# A minibinder at the surface of adenine phosphoribosyltransferase

Target, adenine phosphoribosyltransferase from Pseudomonadota: MKQHPLAQYLEAVPDFPKEGILFQDISPLLRDHFVATIDAMSLLFSAKEWAEVDYLVGVESRGFIFASALALKHDKGFVKVRKPGKLPNVHASMEYGLEYGTDKLEMQKGNGKKVIICDDLIATGGSMQAAAKLCNEVGYEVVGMACLVDLKALNSFSHDGMTVRSVIQFDD

Starting binder, 64 residues: SREAEIARLKKQIYKAKLMYGATGTDWEWSERDSEEARRAMAHLDELVAEIRRLEKQVAELEGQ

Computed backbone of the complex, before any changes:
Amino acid sequence: MKQHPLAQYLEAVPDFPKEGILFQDISPLLRDHFVATIDAMSLLFSAKEWAEVDYLVGVESRGFIFASALALKHDKGFVKVRKPGKLPNVHASMEYGLEYGTDKLEMQKGNGKKVIICDDLIATGGSMQAAAKLCNEVGYEVVGMACLVDLKALNSFSHDGMTVRSVIQFDD
Amino acid sequence: SREAEIARLKKQIYKAKLMYGATGTDWEWSERDSEEARRAMAHLDELVAEIRRLEKQVAELEGQ
């Protein structure tokens, strides 16, 4: 299996938080390879595509890391998608399913601008789907979706025919 | 066939391990003592038990 070289920096920590668990720690990647990570995510879109983008949308809260860094790198705005109670002036909310429950995301009113939505990881796709629907509902145009890690073996996610672009994929 | 069943179980183990990693990250980024953290931890327990059960089945088939 071919894998992006950055995948080697996801440290596997045995028996954390409890016995029998193998925890995937992203800390070494963020500490020592952050610029390379942001550069890899930046390359998911062409220069022409970046010229069309107004804002990066980050999904709570791990997505904020990548969306804000990409926004800075490309001189774009940054928009937050958050869990209930964390934003003033909420315009829309969207529930979504998790394998172990449900959760909810909220957004402030948009302004018709074009956005790329970012998160760190896509497992089943539920949170990204909710974020994309929210972006459209509040008045943004979604022109891309990106993540660092896509667990493709766990999803067949798309939004309006658009798939998620990712640096690291785990396929079937 | 035995080989086909082993491959099927290994695929199930692989997917469970991926979900495990995702759930562990959810736990890491959740508030300590929150309902979100408790649900994520309970799911990790379920996944560990499932992985161990599947690994036992694979070992039994491979020992034949």

The binder met the target with two helices. On helix 1, Leu18 lay against a hydrophobic patch of target Leu151, Leu154 and Phe170, while Asp26 formed a salt bridge with target Arg62. Helix 2 reached the target loops around Lys18 and Tyr100.

All structures were modelled, so every binding effect described here is a prediction, not a measurement. Each trial was built on, and compared with, the parent sequence, meaning the best design so far.

## Helix 2 and the target loops

Trial 1 swapped binder Ala40 and Val48 to Trp, and predicted binding was about unchanged, so neither was kept. Trp48 turned a marginal contact with target Gly20 into packing and a backbone hydrogen bond, whereas Trp40 only grazed the target. Contacts lost with target Glu99 and Tyr100 may have offset the gain.

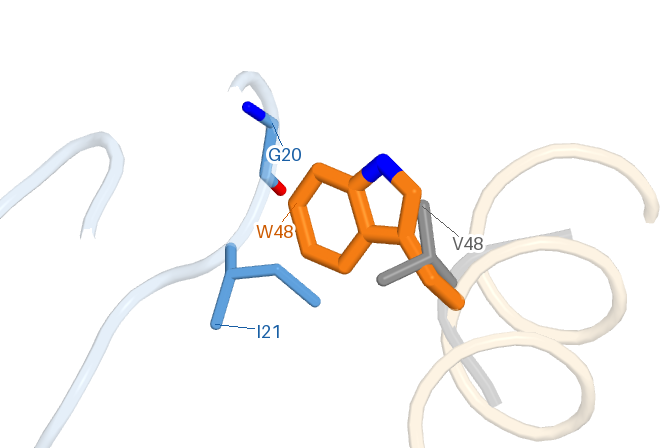
Binder Val48 to Trp beside target Gly20 and Ile21, with the old side chain gray, the new one orange and target residues blue. These views use one predicted model apiece and draw its polar contacts as dashes; the text goes by what most predictions agree on, which may be fewer bonds.

## The hydrophobic patch

In trial 2, changing binder Tyr14 to Thr and Leu18 to Met was predicted to weaken binding. Met18 still covered the patch, but Thr14 lost tyrosine's packing and backbone hydrogen bond with target Asp171, probably for lack of reach.

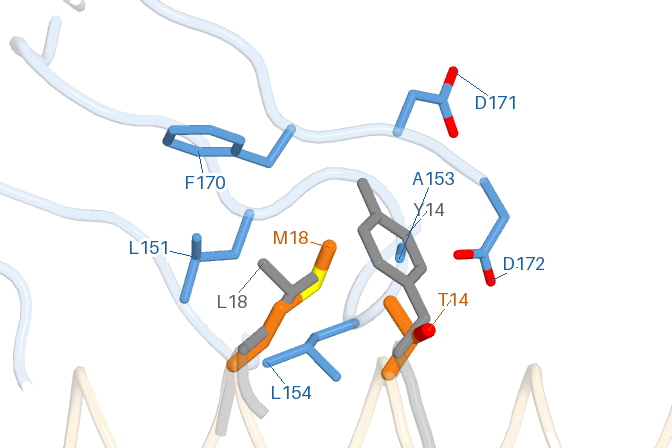
Binder Leu18 to Met and Tyr14 to Thr near target Leu151, Leu154, Phe170 and Asp171.

Trial 3 combined binder Leu18 to Phe with Glu28 to Pro, and predicted affinity fell sharply. The variant could not be placed reliably on the target, leaving no contacts to interpret. Proline lacks a backbone amide hydrogen and may have disrupted helix 1.

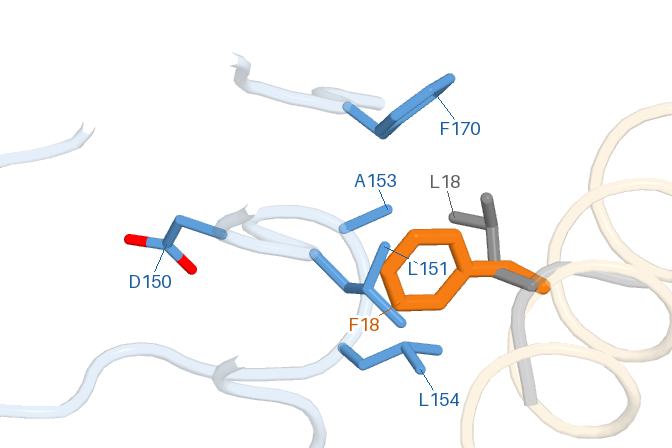
Binder Leu18 to Phe, overlaid on the parent's pose, near target Leu151, Leu154 and Phe170.

## Around target Arg62 and Asp25

With binder Thr25 to Ser and Glu28 to Gln in trial 4, the modelled interaction got stronger. Ser25 hydrogen-bonded to target Arg62, where threonine had only packed. Gln28 still rested against target Phe23 but no longer put a negative charge near target Asp25, plausibly relieving repulsion. Both swaps entered the parent sequence.

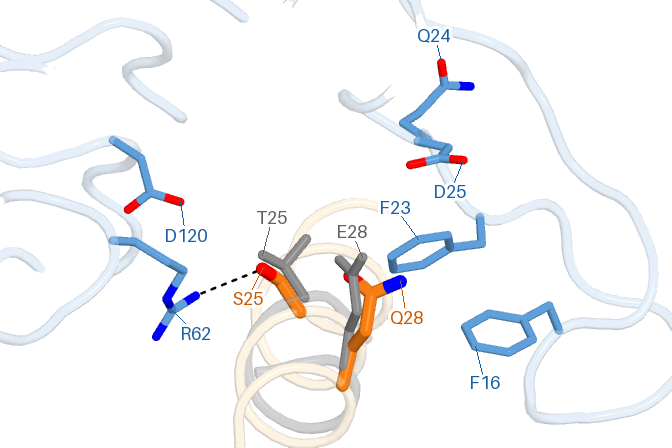
Binder Thr25 to Ser and Glu28 to Gln near target Phe23, Asp25 and Arg62.

## The target's acidic tail and Lys18 loop

Trial 5 changed binder Lys11 to Ser and Leu44 to Gln, and predicted binding was weaker. Ser11 only brushed target Asp172, where lysine had packed, and polar Gln44 gave up leucine's contacts with target Pro17 and Lys18. The binder also shifted, suggesting that these side chains had helped seat it.

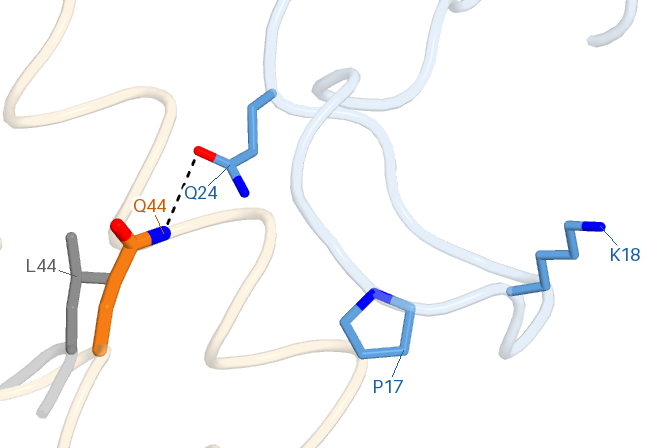
Binder Leu44 to Gln with target Pro17, Lys18 and Gln24.

Binder Lys11 to Glu and Tyr14 to Val, in trial 6, were predicted to diminish binding. Glu11 lost steady contact with target Asp172, perhaps through charge repulsion. Val14 packed there but lacked the hydrogen bond to target Asp171, and binder Lys15 lost its salt bridge to the tail.

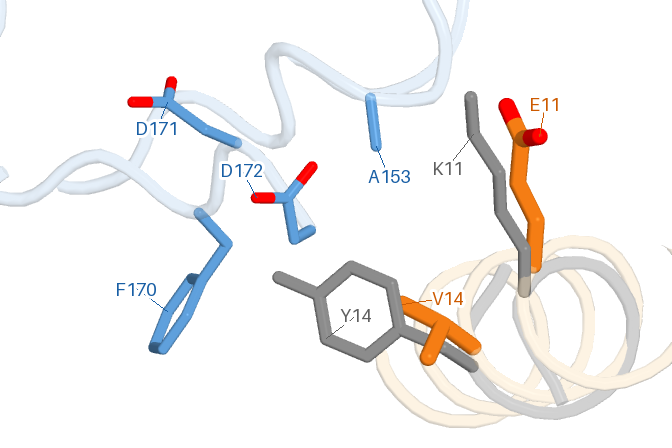
Binder Tyr14 to Val and Lys11 to Glu near target Asp171 and Asp172.

Trial 7 swapped binder Tyr20 to Gln and Gly24 to Ala, and predicted affinity rose. Gln20 traded tyrosine's backbone hydrogen bonds with target Phe16 and Lys18 for a bond to the backbone of target Gly20. Alanine's methyl group settled against target Phe23, which glycine had scarcely reached, and may also have steadied the helix. Both swaps were carried forward.

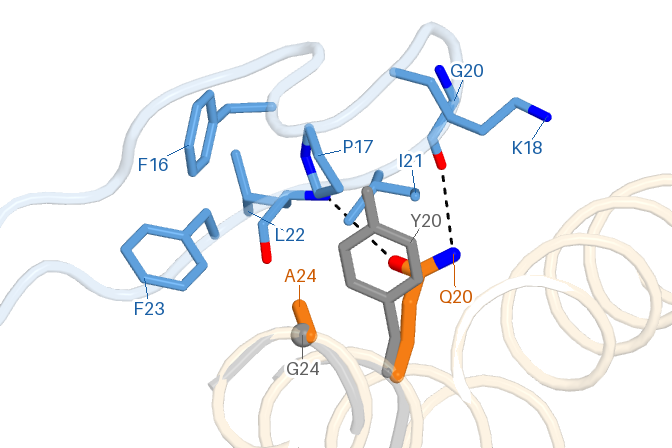
Binder Tyr20 to Gln and Gly24 to Ala near target Phe16, Lys18, Gly20 and Phe23.

After binder Tyr14 to Phe and Leu44 to Gly in trial 8, the modelled interaction got weaker. Phe14 packed along the tail but had no hydroxyl to bond with the backbone of target Asp171. Gly44, lacking a side chain, let go of target Pro17 and Ile21. Either loss could have been responsible.

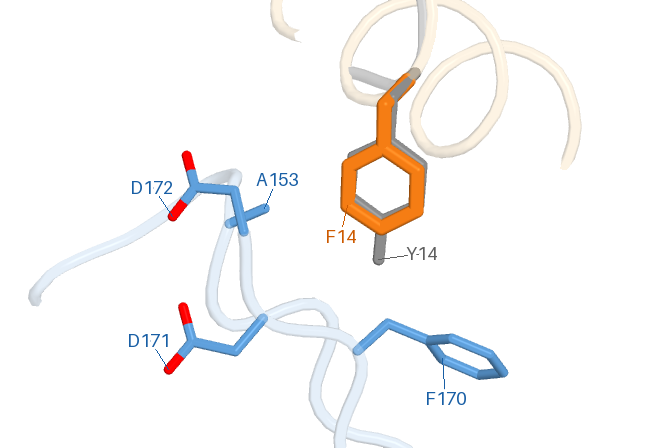
Binder Tyr14 to Phe beside target Ala153, Asp171 and Asp172.

Trial 9 paired binder Tyr14 to Met with Asp45 to His, and predicted affinity fell. Met14 touched target Ala153 and Asp172 but lost the backbone hydrogen bond, while His45 gave up the salt bridge to target Lys18. The added packing apparently could not replace these polar contacts.

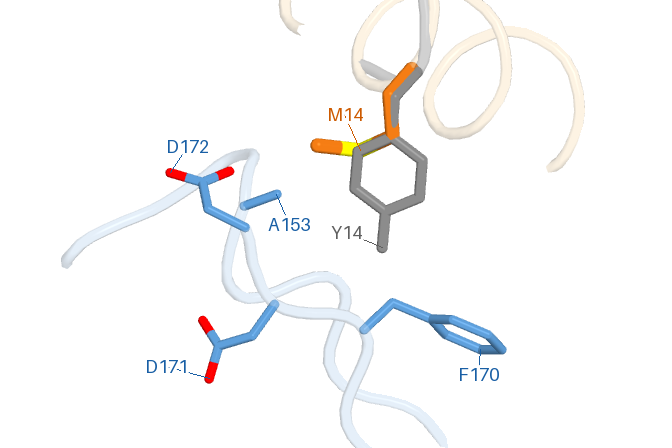
Binder Tyr14 to Met near target Ala153, Asp171 and Asp172.

## The patch and the face of helix 2

In trial 10, binder Leu18 to Phe and Val48 to Ile were predicted to weaken binding. Phe18 touched the same patch residues as leucine, and position 48 moved from target Gly20 to target Lys18 and Ile21. The contacts did not clearly explain the decline, though a rigid ring may have fitted the patch less well.

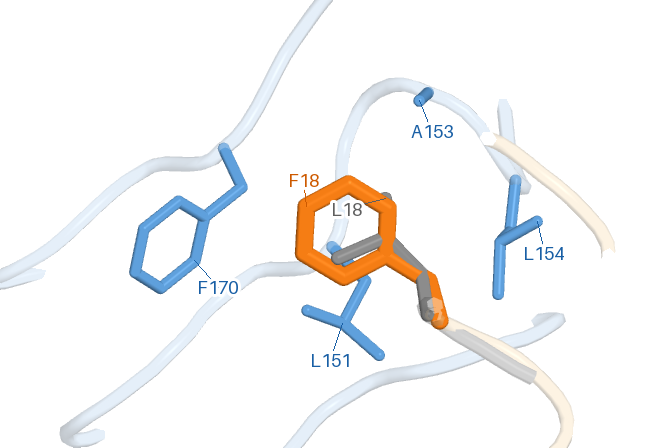
Binder Leu18 to Phe against target Leu151, Leu154 and Phe170.

Trial 11 changed binder Glu36 to Asn and Leu44 to Tyr, and predicted binding was much weaker. Asn36 removed a like charge near target Asp103, but also the salt bridge to target Lys83. Tyr44 kept contact with target Ile21 while losing Pro17, and binder Gln20 lost its backbone hydrogen bond. Unlike Glu28, this glutamate had a positive partner, which may have made neutralizing it costly.

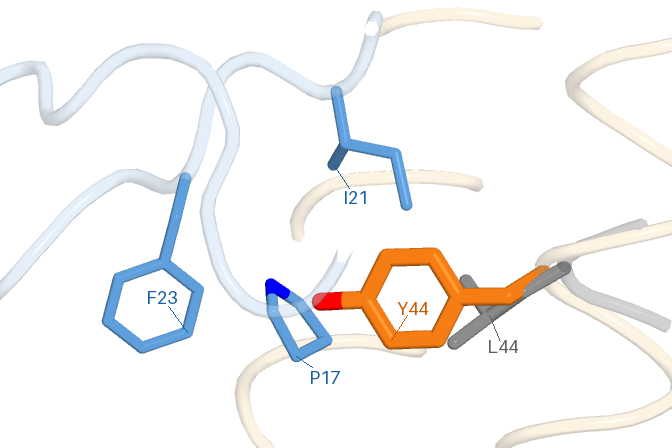
Binder Leu44 to Tyr with target Pro17, Ile21 and Phe23.

When trial 12 swapped binder Leu18 to Trp and Arg39 to Glu, predicted affinity fell steeply. Trp18 reached target Gln24 but lost Leu154, suggesting it was too bulky to sit as leucine had. Glu39 stayed against target Tyr100 but lost arginine's hydrogen bond to the backbone of target Thr102.

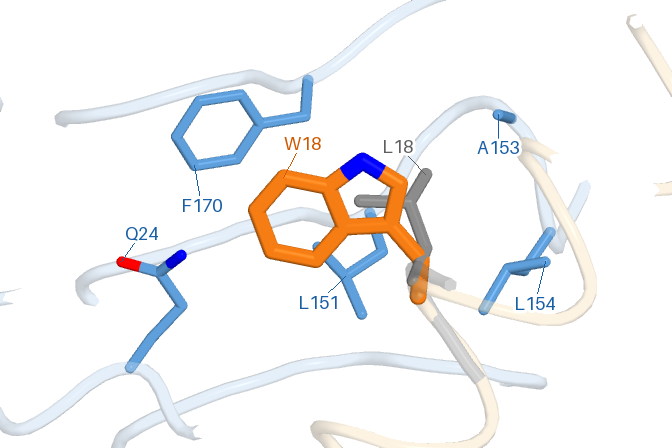
Binder Leu18 to Trp among target Gln24, Leu151, Leu154 and Phe170.

Trial 13 repeated binder Leu18 to Trp, now with His43 to Trp, and the modelled interaction got far weaker. Trp43 retained histidine's contacts with target Glu99 and Tyr100, whereas Trp18 again lost target Leu154. The shared swap was the likeliest cause in both trials, although it was never tested alone.

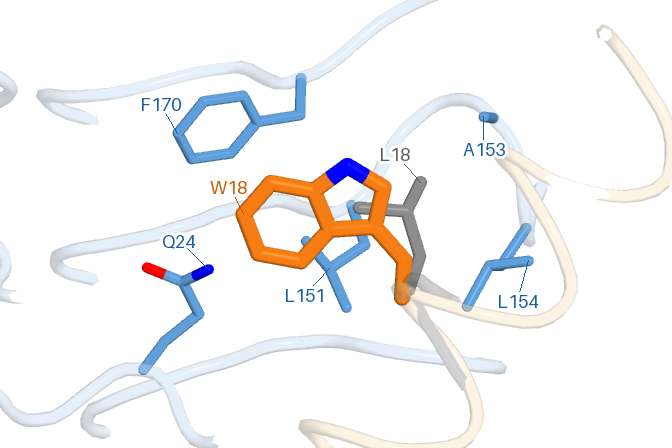
Binder Leu18 to Trp beside target Gln24, Leu151, Leu154 and Phe170.

## Backbone contacts at the loop and tail

Binder Gln20 to His and Asp45 to Ser, in trial 14, were predicted to diminish binding greatly. His20 lay against target Ile21 and Leu22 without the hydrogen bond to target Gly20, and Ser45 lost the salt bridge to target Lys18. Together with trial 9, this suggested that the bridge mattered.

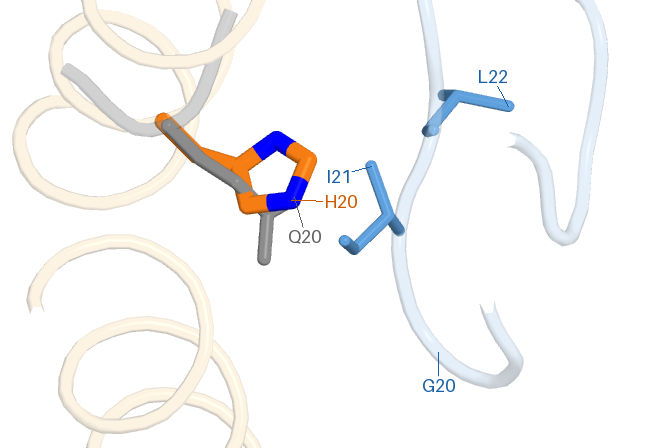
Binder Gln20 to His near target Gly20, Ile21 and Leu22.

Trial 15 reverted binder Gln20 to Tyr and Ser25 to Thr; predicted affinity held roughly level, and the parent sequence stayed. Tyr20 regained its backbone bonds to target Phe16 and Lys18, while Thr25 packed against target Arg62 without hydrogen bonding. This variant differed from the start only by Ala24 and Gln28, so that pair appeared sufficient for most of the earlier gain.

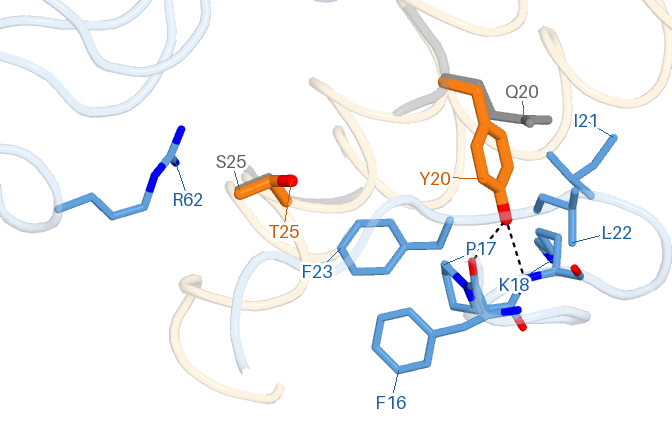
Binder Gln20 to Tyr and Ser25 to Thr with target Phe16, Lys18, Ile21 and Arg62.

In trial 16, binder Tyr14 to Arg and Leu44 to Glu left predicted binding weaker. Arg14 preserved the backbone hydrogen bond to target Asp171. Glu44 lost target Pro17 and put a charge beside nonpolar Ile21, making it the more plausible cause.

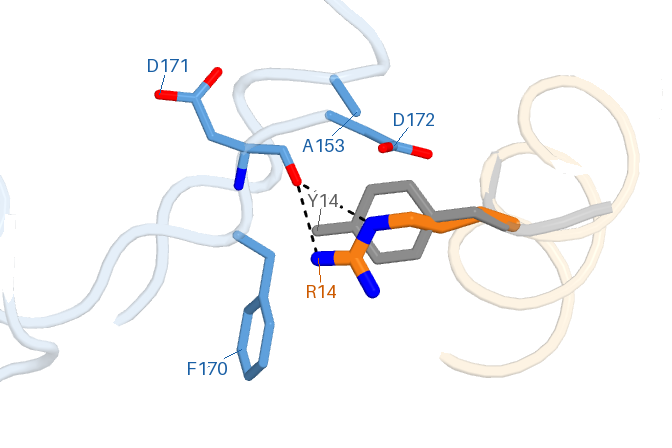
Binder Tyr14 to Arg near target Phe170, Asp171 and Asp172.

## The whole interface

The best design came from trial 7 and carried binder Tyr20 to Gln, Gly24 to Ala, Thr25 to Ser and Glu28 to Gln. Its interface was modelled with confidence, and its predicted binding was far stronger than the starting binder's.

Final binder: SREAEIARLKKQIYKAKLMQGATASDWQWSERDSEEARRAMAHLDELVAEIRRLEKQVAELEGQ

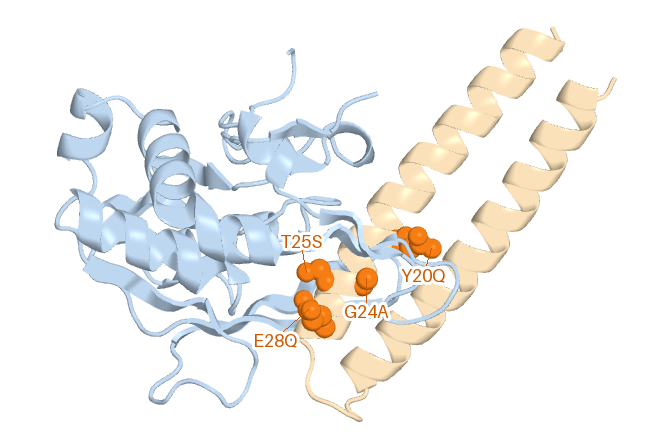
The final complex, with the target pale blue, the binder pale orange and side chains that differ from the start as orange spheres.

On binder helix 1, the predictions favored leucine at 18 for the hydrophobic patch, small alanine at 24 against target Phe23, and neutral glutamine at 28 near target Asp25. They also favored side chains able to hydrogen-bond to the target backbone: tyrosine at 14, and glutamine or tyrosine at 20. Binder Asp26, Trp27 and Trp29 remained in the interface but were never varied.

On helix 2, they favored leucine at 44 against target Pro17 and Ile21, acids at 36 and 45 facing target Lys83 and Lys18, and arginine at 39 reaching the backbone of target Thr102.

Because swaps came in pairs, these preferences remained inferences. Within that limit, the predictions argued against aromatic rings at binder position 18, proline at 28, polar residues or glycine at 44, and giving up salt bridges or backbone hydrogen bonds for extra packing.